The target is a bacterial antibiotic biosynthesis monooxygenase. Its binding site consists of a strand near the C-terminus, the loop leading into it, and a neighboring helical surface.

Target sequence: MILVTGSAAVKPEHIEQAVALSLEHVRRSRTEPGCISHAVHRDVEDANRLVFVEQWADGAALKTHFMVPESRAFVGALGALCSARPELAVYEAQLLKL

Starting design, a 93-residue minibinder: GRVYLFEGRKVTRKDPETGEIEVTVEMSEVDNPDNVTPFVAVSKDKKLAKDLAKAYIEYVAAGVAPDVTVEFDGEDDDDADDEEQPFRVVAKN

In silico complex, binder last:
């Protein structure tokens, strides 16, 4: 399983547009083969920071997601609304059985 | 012609405590060098981490320009646990 976290520092004048683009993106992404979950959250301590949490079945599913034209358009559009380029962290992970 | 859009570095390191491979990418637009795009992938599968890092560079680049190419400085050694590869993202105009 692939765990993905993302962070976007959005310019204050663009936060409403960034939220709308992000919701469209996560809802569309959930329909992709191998998407287990994809959600966007607003940081309660920074109203202009969006956090993405994603789970993908495997690396091939995530690579395919990176190739989707709508996903590529989203990363460009979101980046243009940000004060810094969004950051991404990707982990190969599994649920611990303790 | 050729237009350089991003400059960056892909760095592969093996964590001595966990044995996991960490691949990091830091890239910035040529016109805005302080606006860094950080990426990290962590896996015991070295090929997976390296492949995802490369796919990520292409993903970010395609968001701002069509028909981009990633040009690495030097050969990518798929077997290396420790590696530094400068790169540039190039588009045609």
């Amino acid at each position: 399983m692939i765990l993905v976290t993302g962070s976007a520092a959005v310019k204050p004048e663009h936060i409403e547009q960034a939220v709308a683009l992000s919701l469209e993106h996560v809802r569309r992404s959930r329909t992709e083969p191998g998407c287990i979950s994809h959600a966007v959250h607003r940081d309660v301590e920074d109203a202009n920071r969006l956090v993405f949490v994603e789970q993908w079945a495997d690396g091939a599913a995530l690579k395919t997601h990176f190739m989707v034209p709508e996903s590529r358009a989203f990363v460009g559009a979101l980046g243009a609304l940000c004060s810094a380029r969004p950051e991404l962290a990707v982990y190969e992970a599994q649920l611990l059985k303790l | 012609g050729r237009v350089y859009l991003f400059e960056g570095r892909k760095v592969t390191r093996k964590d001595p405590e966990t044995g996991e491979i960490e691949v990091t990418v830091e890239m910035s637009e040529v016109d805005n060098p302080d606006n860094v795009t950080p990426f990290v992938a962590v896996s015991k599968d070295k090929k997976l981490a390296k492949d995802l890092a490369k796919a990520y560079i292409e993903y970010v680049a395609a968001g701002v320009a069509p028909d981009v190419t990633v040009e690495f400085d030097g050969e990518d050694d798929d077997d290396a646990d420790d590696e530094e590869q400068p790169f540039r993202v190039v588009a045609k105009n």

All structures and binding effects here come from computation, not measurement. Each variant is made from and compared with the template, the best design so far. Edits always refer to binder residues.

The first variant combines two loop edits, N35D and A80D. N35 rests on target A84 and hydrogen-bonds to the backbone of target R85, while A80 has no steady contact. After these edits, predicted affinity is much lower. D35 only grazes R85, although binder A55 gains contact with target K63. The lost loop contacts may matter, but A80D could also contribute.

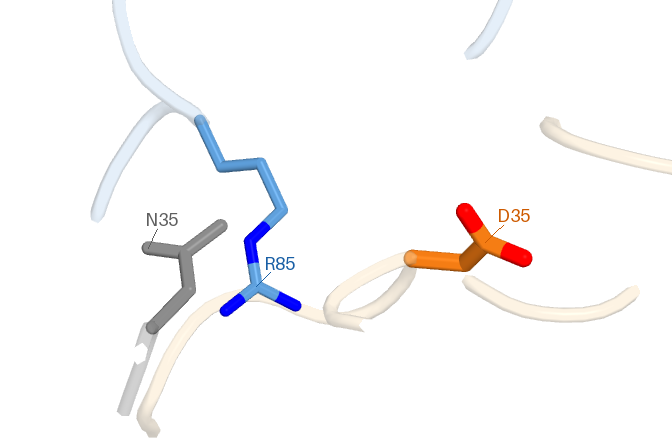
N35D beside target R85, with the old side chain gray, the new one orange and the target blue. Each close-up shows one of several predicted models, with close polar atoms joined by dashes; the text goes by what most predictions agree on, which may be fewer bonds.

Next come P38D and Y59V. In the binder's interface strand, P38 touches target E87 and pairs backbones with target L88. On the binder's helix, Y59 lies against target F66, S71, R72 and V75 and hydrogen-bonds to the S71 backbone. The modelled complex binds far less tightly than the template. No reliable pose emerges, perhaps because strand and helix are disturbed together.

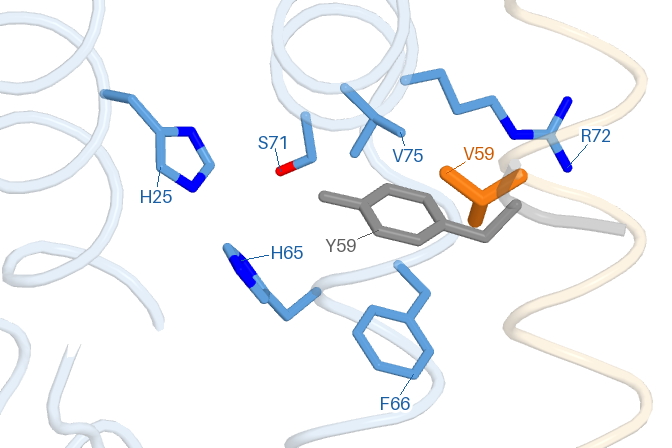
Y59V among target F66, S71, R72 and V75.

N35D is now paired with D51L, replacing the asparagine at target A84 and R85 and a helix aspartate that skims target K63. The pair is predicted to be strongly affinity-reducing. L51 packs against K63, but D35 hardly reaches R85. Binder P38 loses its backbone bond, and binder L52 and Y56 lose target K63 and F66 respectively, suggesting a wider loosening.

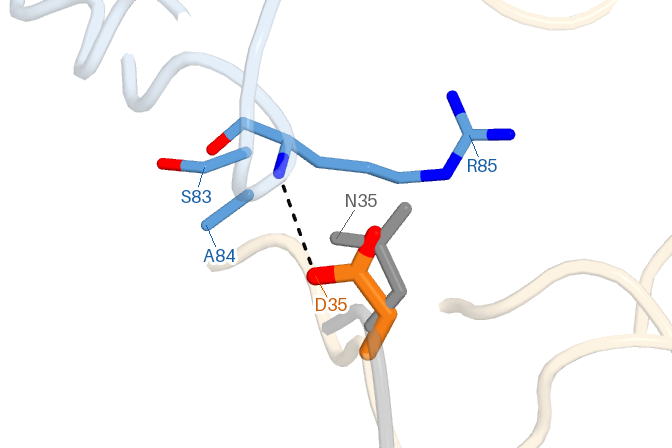
N35D near target S83, A84 and R85.

V40F and D51Y change a strand valine, whose backbone bonds to target L88 and V90, and the aspartate near target K63. The model reports severely impaired binding. The binder cannot be placed with confidence, so crowding by the two added rings is only a possible explanation.

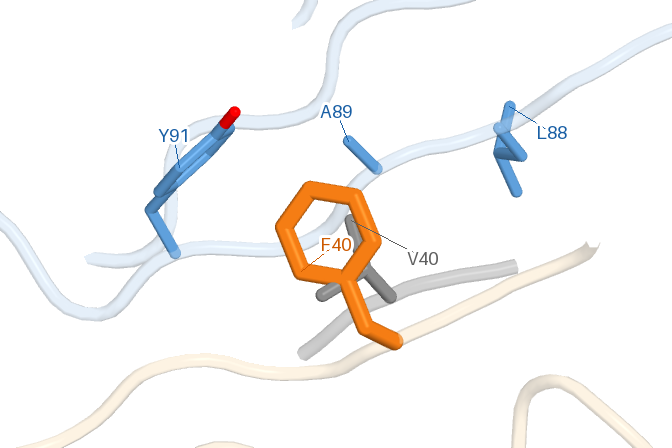
V40F beside target L88, A89 and Y91.

D15N and V40T alter a residue with no steady contact and the same valine paired with target L88 and V90. This binder is predicted to bind more strongly and becomes the template. T40 keeps the backbone bonds and N15 stays uninvolved, so the contacts do not explain the gain. Threonine does preserve valine's strand-friendly branching while adding polarity.

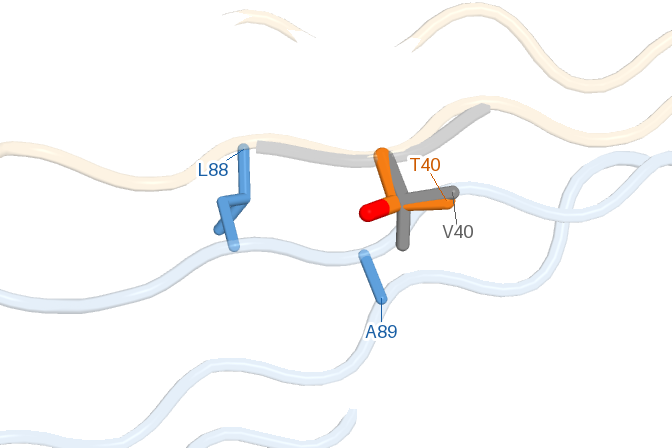
V40T beside target L88 and A89.

P38T and T40R both fall in the interface strand, where P38 meets target E87 and L88 and T40 pairs with target L88 and V90. They are expected to leave the binder about equally potent, and are not kept. T38 trades E87 packing for a backbone bond to target P86, and R40 retains the pairing. Reliance on backbone bonds may explain the tolerance.

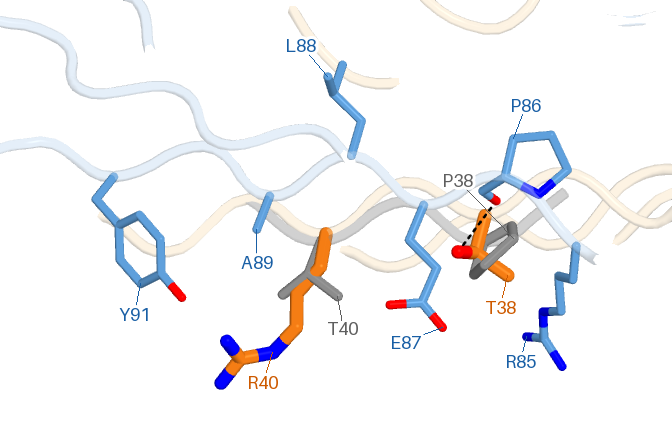
P38T and T40R along target P86, E87, L88 and A89.

V36F and Y59Q replace a loop valine that brushes target R85 and the tyrosine on target F66, S71, R72 and V75. After these edits, computed affinity is much lower. F36 bonds to R85 through its backbone, but binder N35 loses its own bond there, and Q59 loses S71. Glutamine probably covers this partly nonpolar patch less well than a ring, though neither edit is isolated.

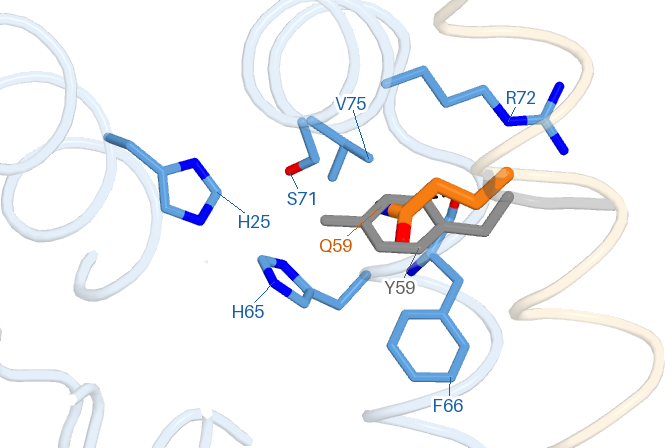
Y59Q facing target F66, S71, R72 and V75.

In the variant with S43A and P86T, the old serine hydrogen-bonds to target E92 and the old proline has no steady contact. The modelled complex binds more tightly, and both edits join the template. A43 packs against E92, and binder K44 gains a backbone hydrogen bond to it, while T86 makes no lasting contact. Alanine may let the end of the strand settle closer.

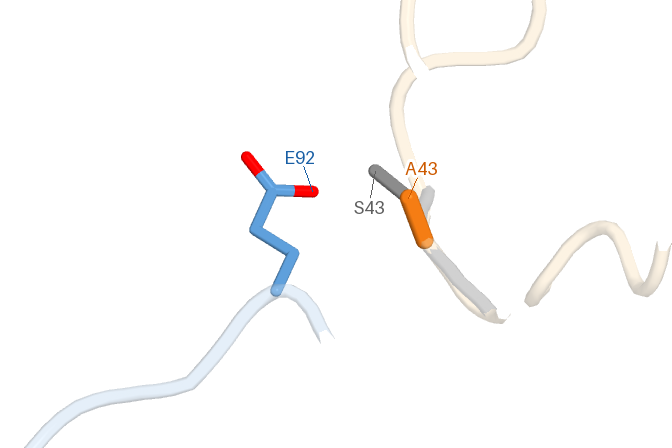
S43A next to target E92.

Y56W and Y59M exchange two helix tyrosines, the first on target F66 and L88, the second on target F66, S71, R72 and V75. The prediction classes the pair as affinity-reducing. W56 keeps both partners, whereas M59 misses S71 and binder N35 loses its bond to target R85. This points tentatively to position 59.

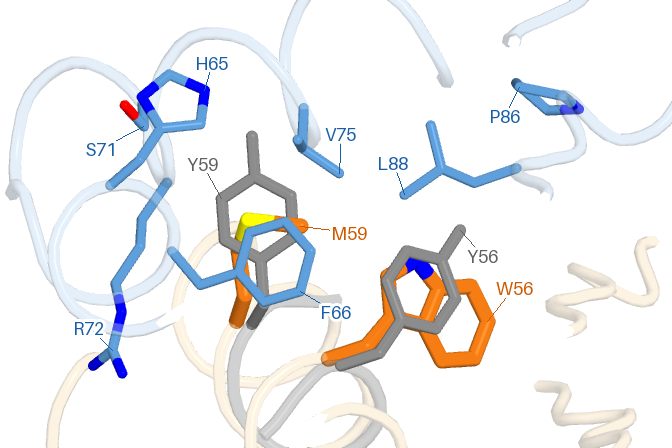
Y56W and Y59M around target F66, S71, R72, V75 and L88.

E29R reverses a strand charge that forms a salt bridge with target R85, and D51E lengthens the acid just within reach of target K63. The model returns greatly impaired binding. E51 bridges to K63 and binder T37 hydrogen-bonds to R85, but R29 has no steady partner. Replacing attraction to R85 with a like charge plausibly outweighs both gains.

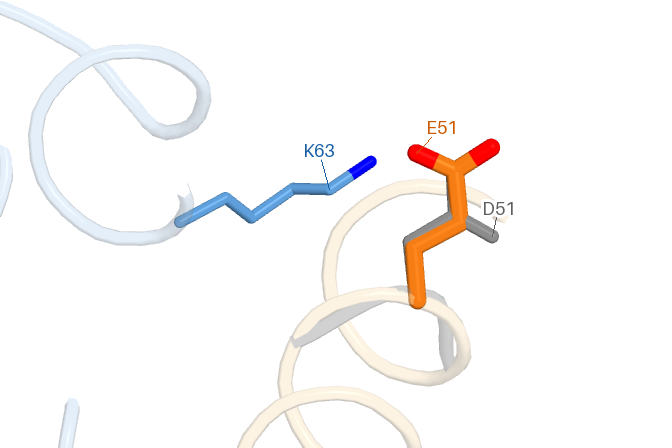
D51E beside target K63.

A41F enlarges a strand residue lightly touching target V90, and Y59M again replaces the tyrosine on target F66, S71, R72 and V75. This binder is predicted to bind far more weakly. F41 packs against V90 and binder L52 reaches target G59, but M59 lacks S71, and binder N35, T37 and P38 lose contacts with target R85 and E87. The drop exceeds that of the earlier Y59M variant, so F41 may be displacing the strand.

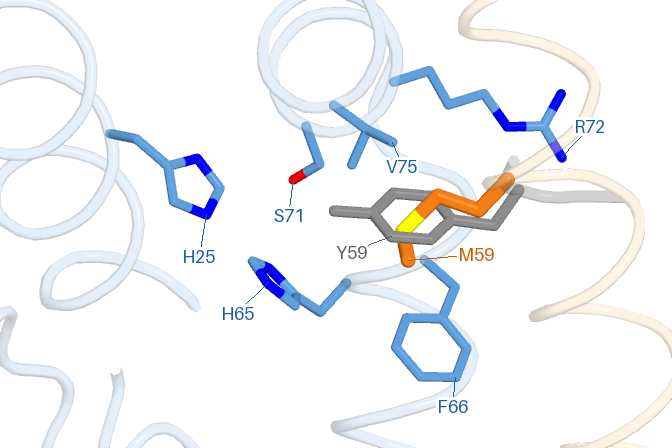
Y59M among target F66, S71, R72 and V75.

T40S trims the residue paired with target L88 and V90, while L52I reshapes a helix residue lying on target L62 and K63. Expected potency is about the same, and the template stays. S40 holds the backbone bonds, and I52 adds target G59 and V90. Either both conservative edits are tolerated or their effects cancel.

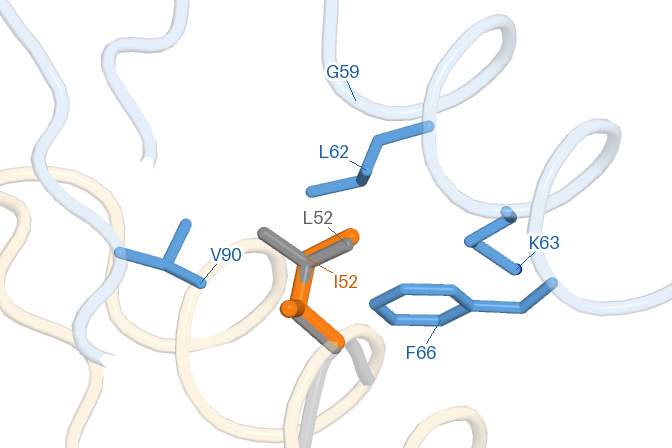
L52I among target G59, L62, K63 and V90.

L52I returns with Y59A, changing the leucine on target L62 and K63 and the tyrosine spanning target F66, S71, R72 and V75. After these edits, predicted affinity is lower. I52 makes the same added contacts as before, but A59 reaches only F66. Since isoleucine appears tolerated in the previous variant, the missing ring is the likelier cause.

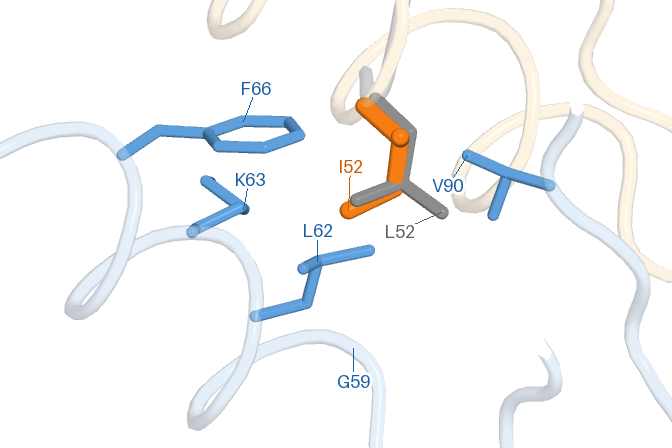
L52I with target G59, L62, K63, F66 and V90.

L48H and L52W replace two helix leucines, one against target E92 and the other against target L62 and K63. The computed complex binds far less tightly. There is no trustworthy pose to inspect, but tryptophan may be too large for a space that accepts leucine or isoleucine.

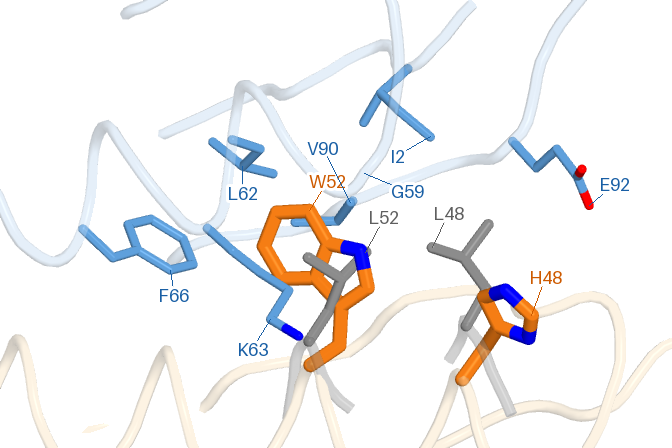
L48H and L52W near target I2, L62, K63, V90 and E92.

K10M accompanies another use of N35D. K10 has no steady contact, and N35 now both packs against target R85 and bonds to its backbone. The pair is predicted to be affinity-enhancing and is carried forward. M10 stays off the interface, and D35 rests on R85. Binder T37 gains a hydrogen bond to R85, binder L52 meets target G59, and binder E58 forms a salt bridge with target R72, while the binder's E29 bridge and P38 backbone bond disappear. Given the earlier N35D losses, the gain may depend on the changed template or the partner edit.

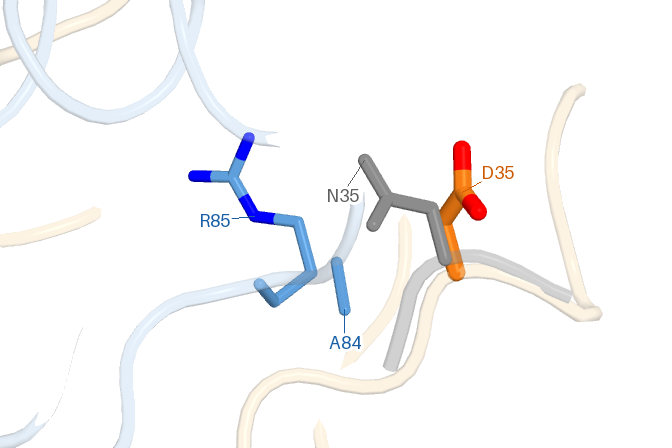
N35D beside target A84 and R85.

L48K and A62L change a leucine that now only skims target I2, G59 and E92, and a helix alanine against target R72. The model indicates sharply impaired binding. K48 bridges to E92, the new leucine touches target M67 and R72, and binder T40 and A55 gain contacts. However, binder L52 leaves target G59 and L62, and the E58 bridge breaks, suggesting that the helix shifts unfavorably.

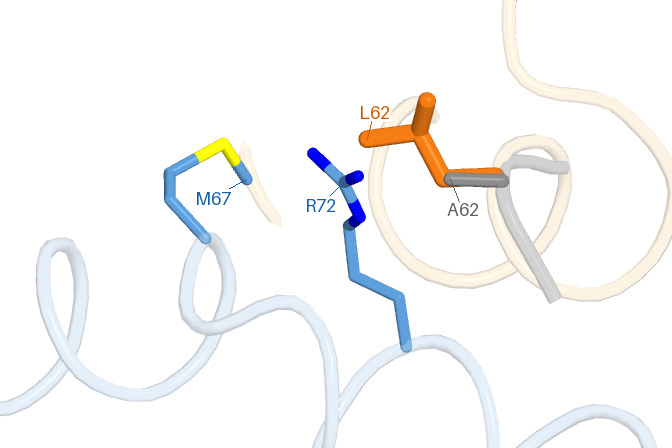
A62L beside target M67 and R72.

The best design carries K10M, D15N, N35D, V40T, S43A and P86T. It has a confidently modelled interface and is predicted to bind far better than the starting design.

Final sequence: GRVYLFEGRMVTRKNPETGEIEVTVEMSEVDNPDDVTPFTAVAKDKKLAKDLAKAYIEYVAAGVAPDVTVEFDGEDDDDADDEEQTFRVVAKN

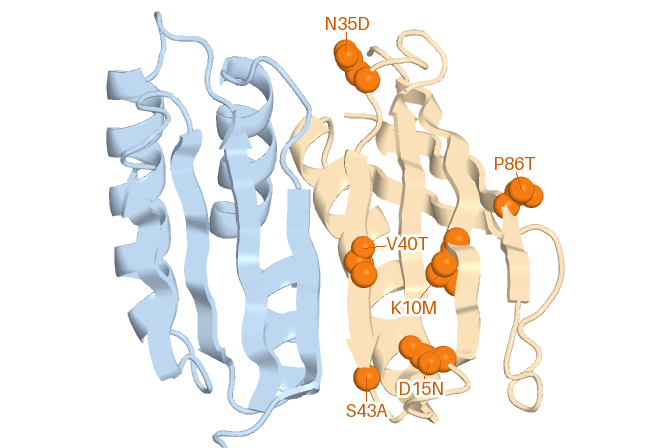
The final complex, with the target pale blue, the binder pale orange and side chains that differ from the start as orange spheres.

The predictions favor a binder that pairs a strand with target L88, V90 and E92 and lays a helix across the adjoining surface. Backbone bonds from binder positions 40, 42 and 44 carry the pairing, with threonine at 40, alanine at 43, and F39 covering target L88 and V90. On the binder's helix, they favor leucine or isoleucine at 52, an aromatic residue at 56 against target F66, and an acid at 58 facing target R72. Tyrosine is preferred at 59, where every variant with a replacement fares worse. Binder D35 and T37 hold target R85, although aspartate at 35 succeeds in only one setting.

The predictions argue against large rings at binder positions 40, 41 and 52, a positive charge at 29, and L48K combined with A62L, though each caution rests on paired edits. Added contacts often fail to improve predicted binding when established ones are lost with them.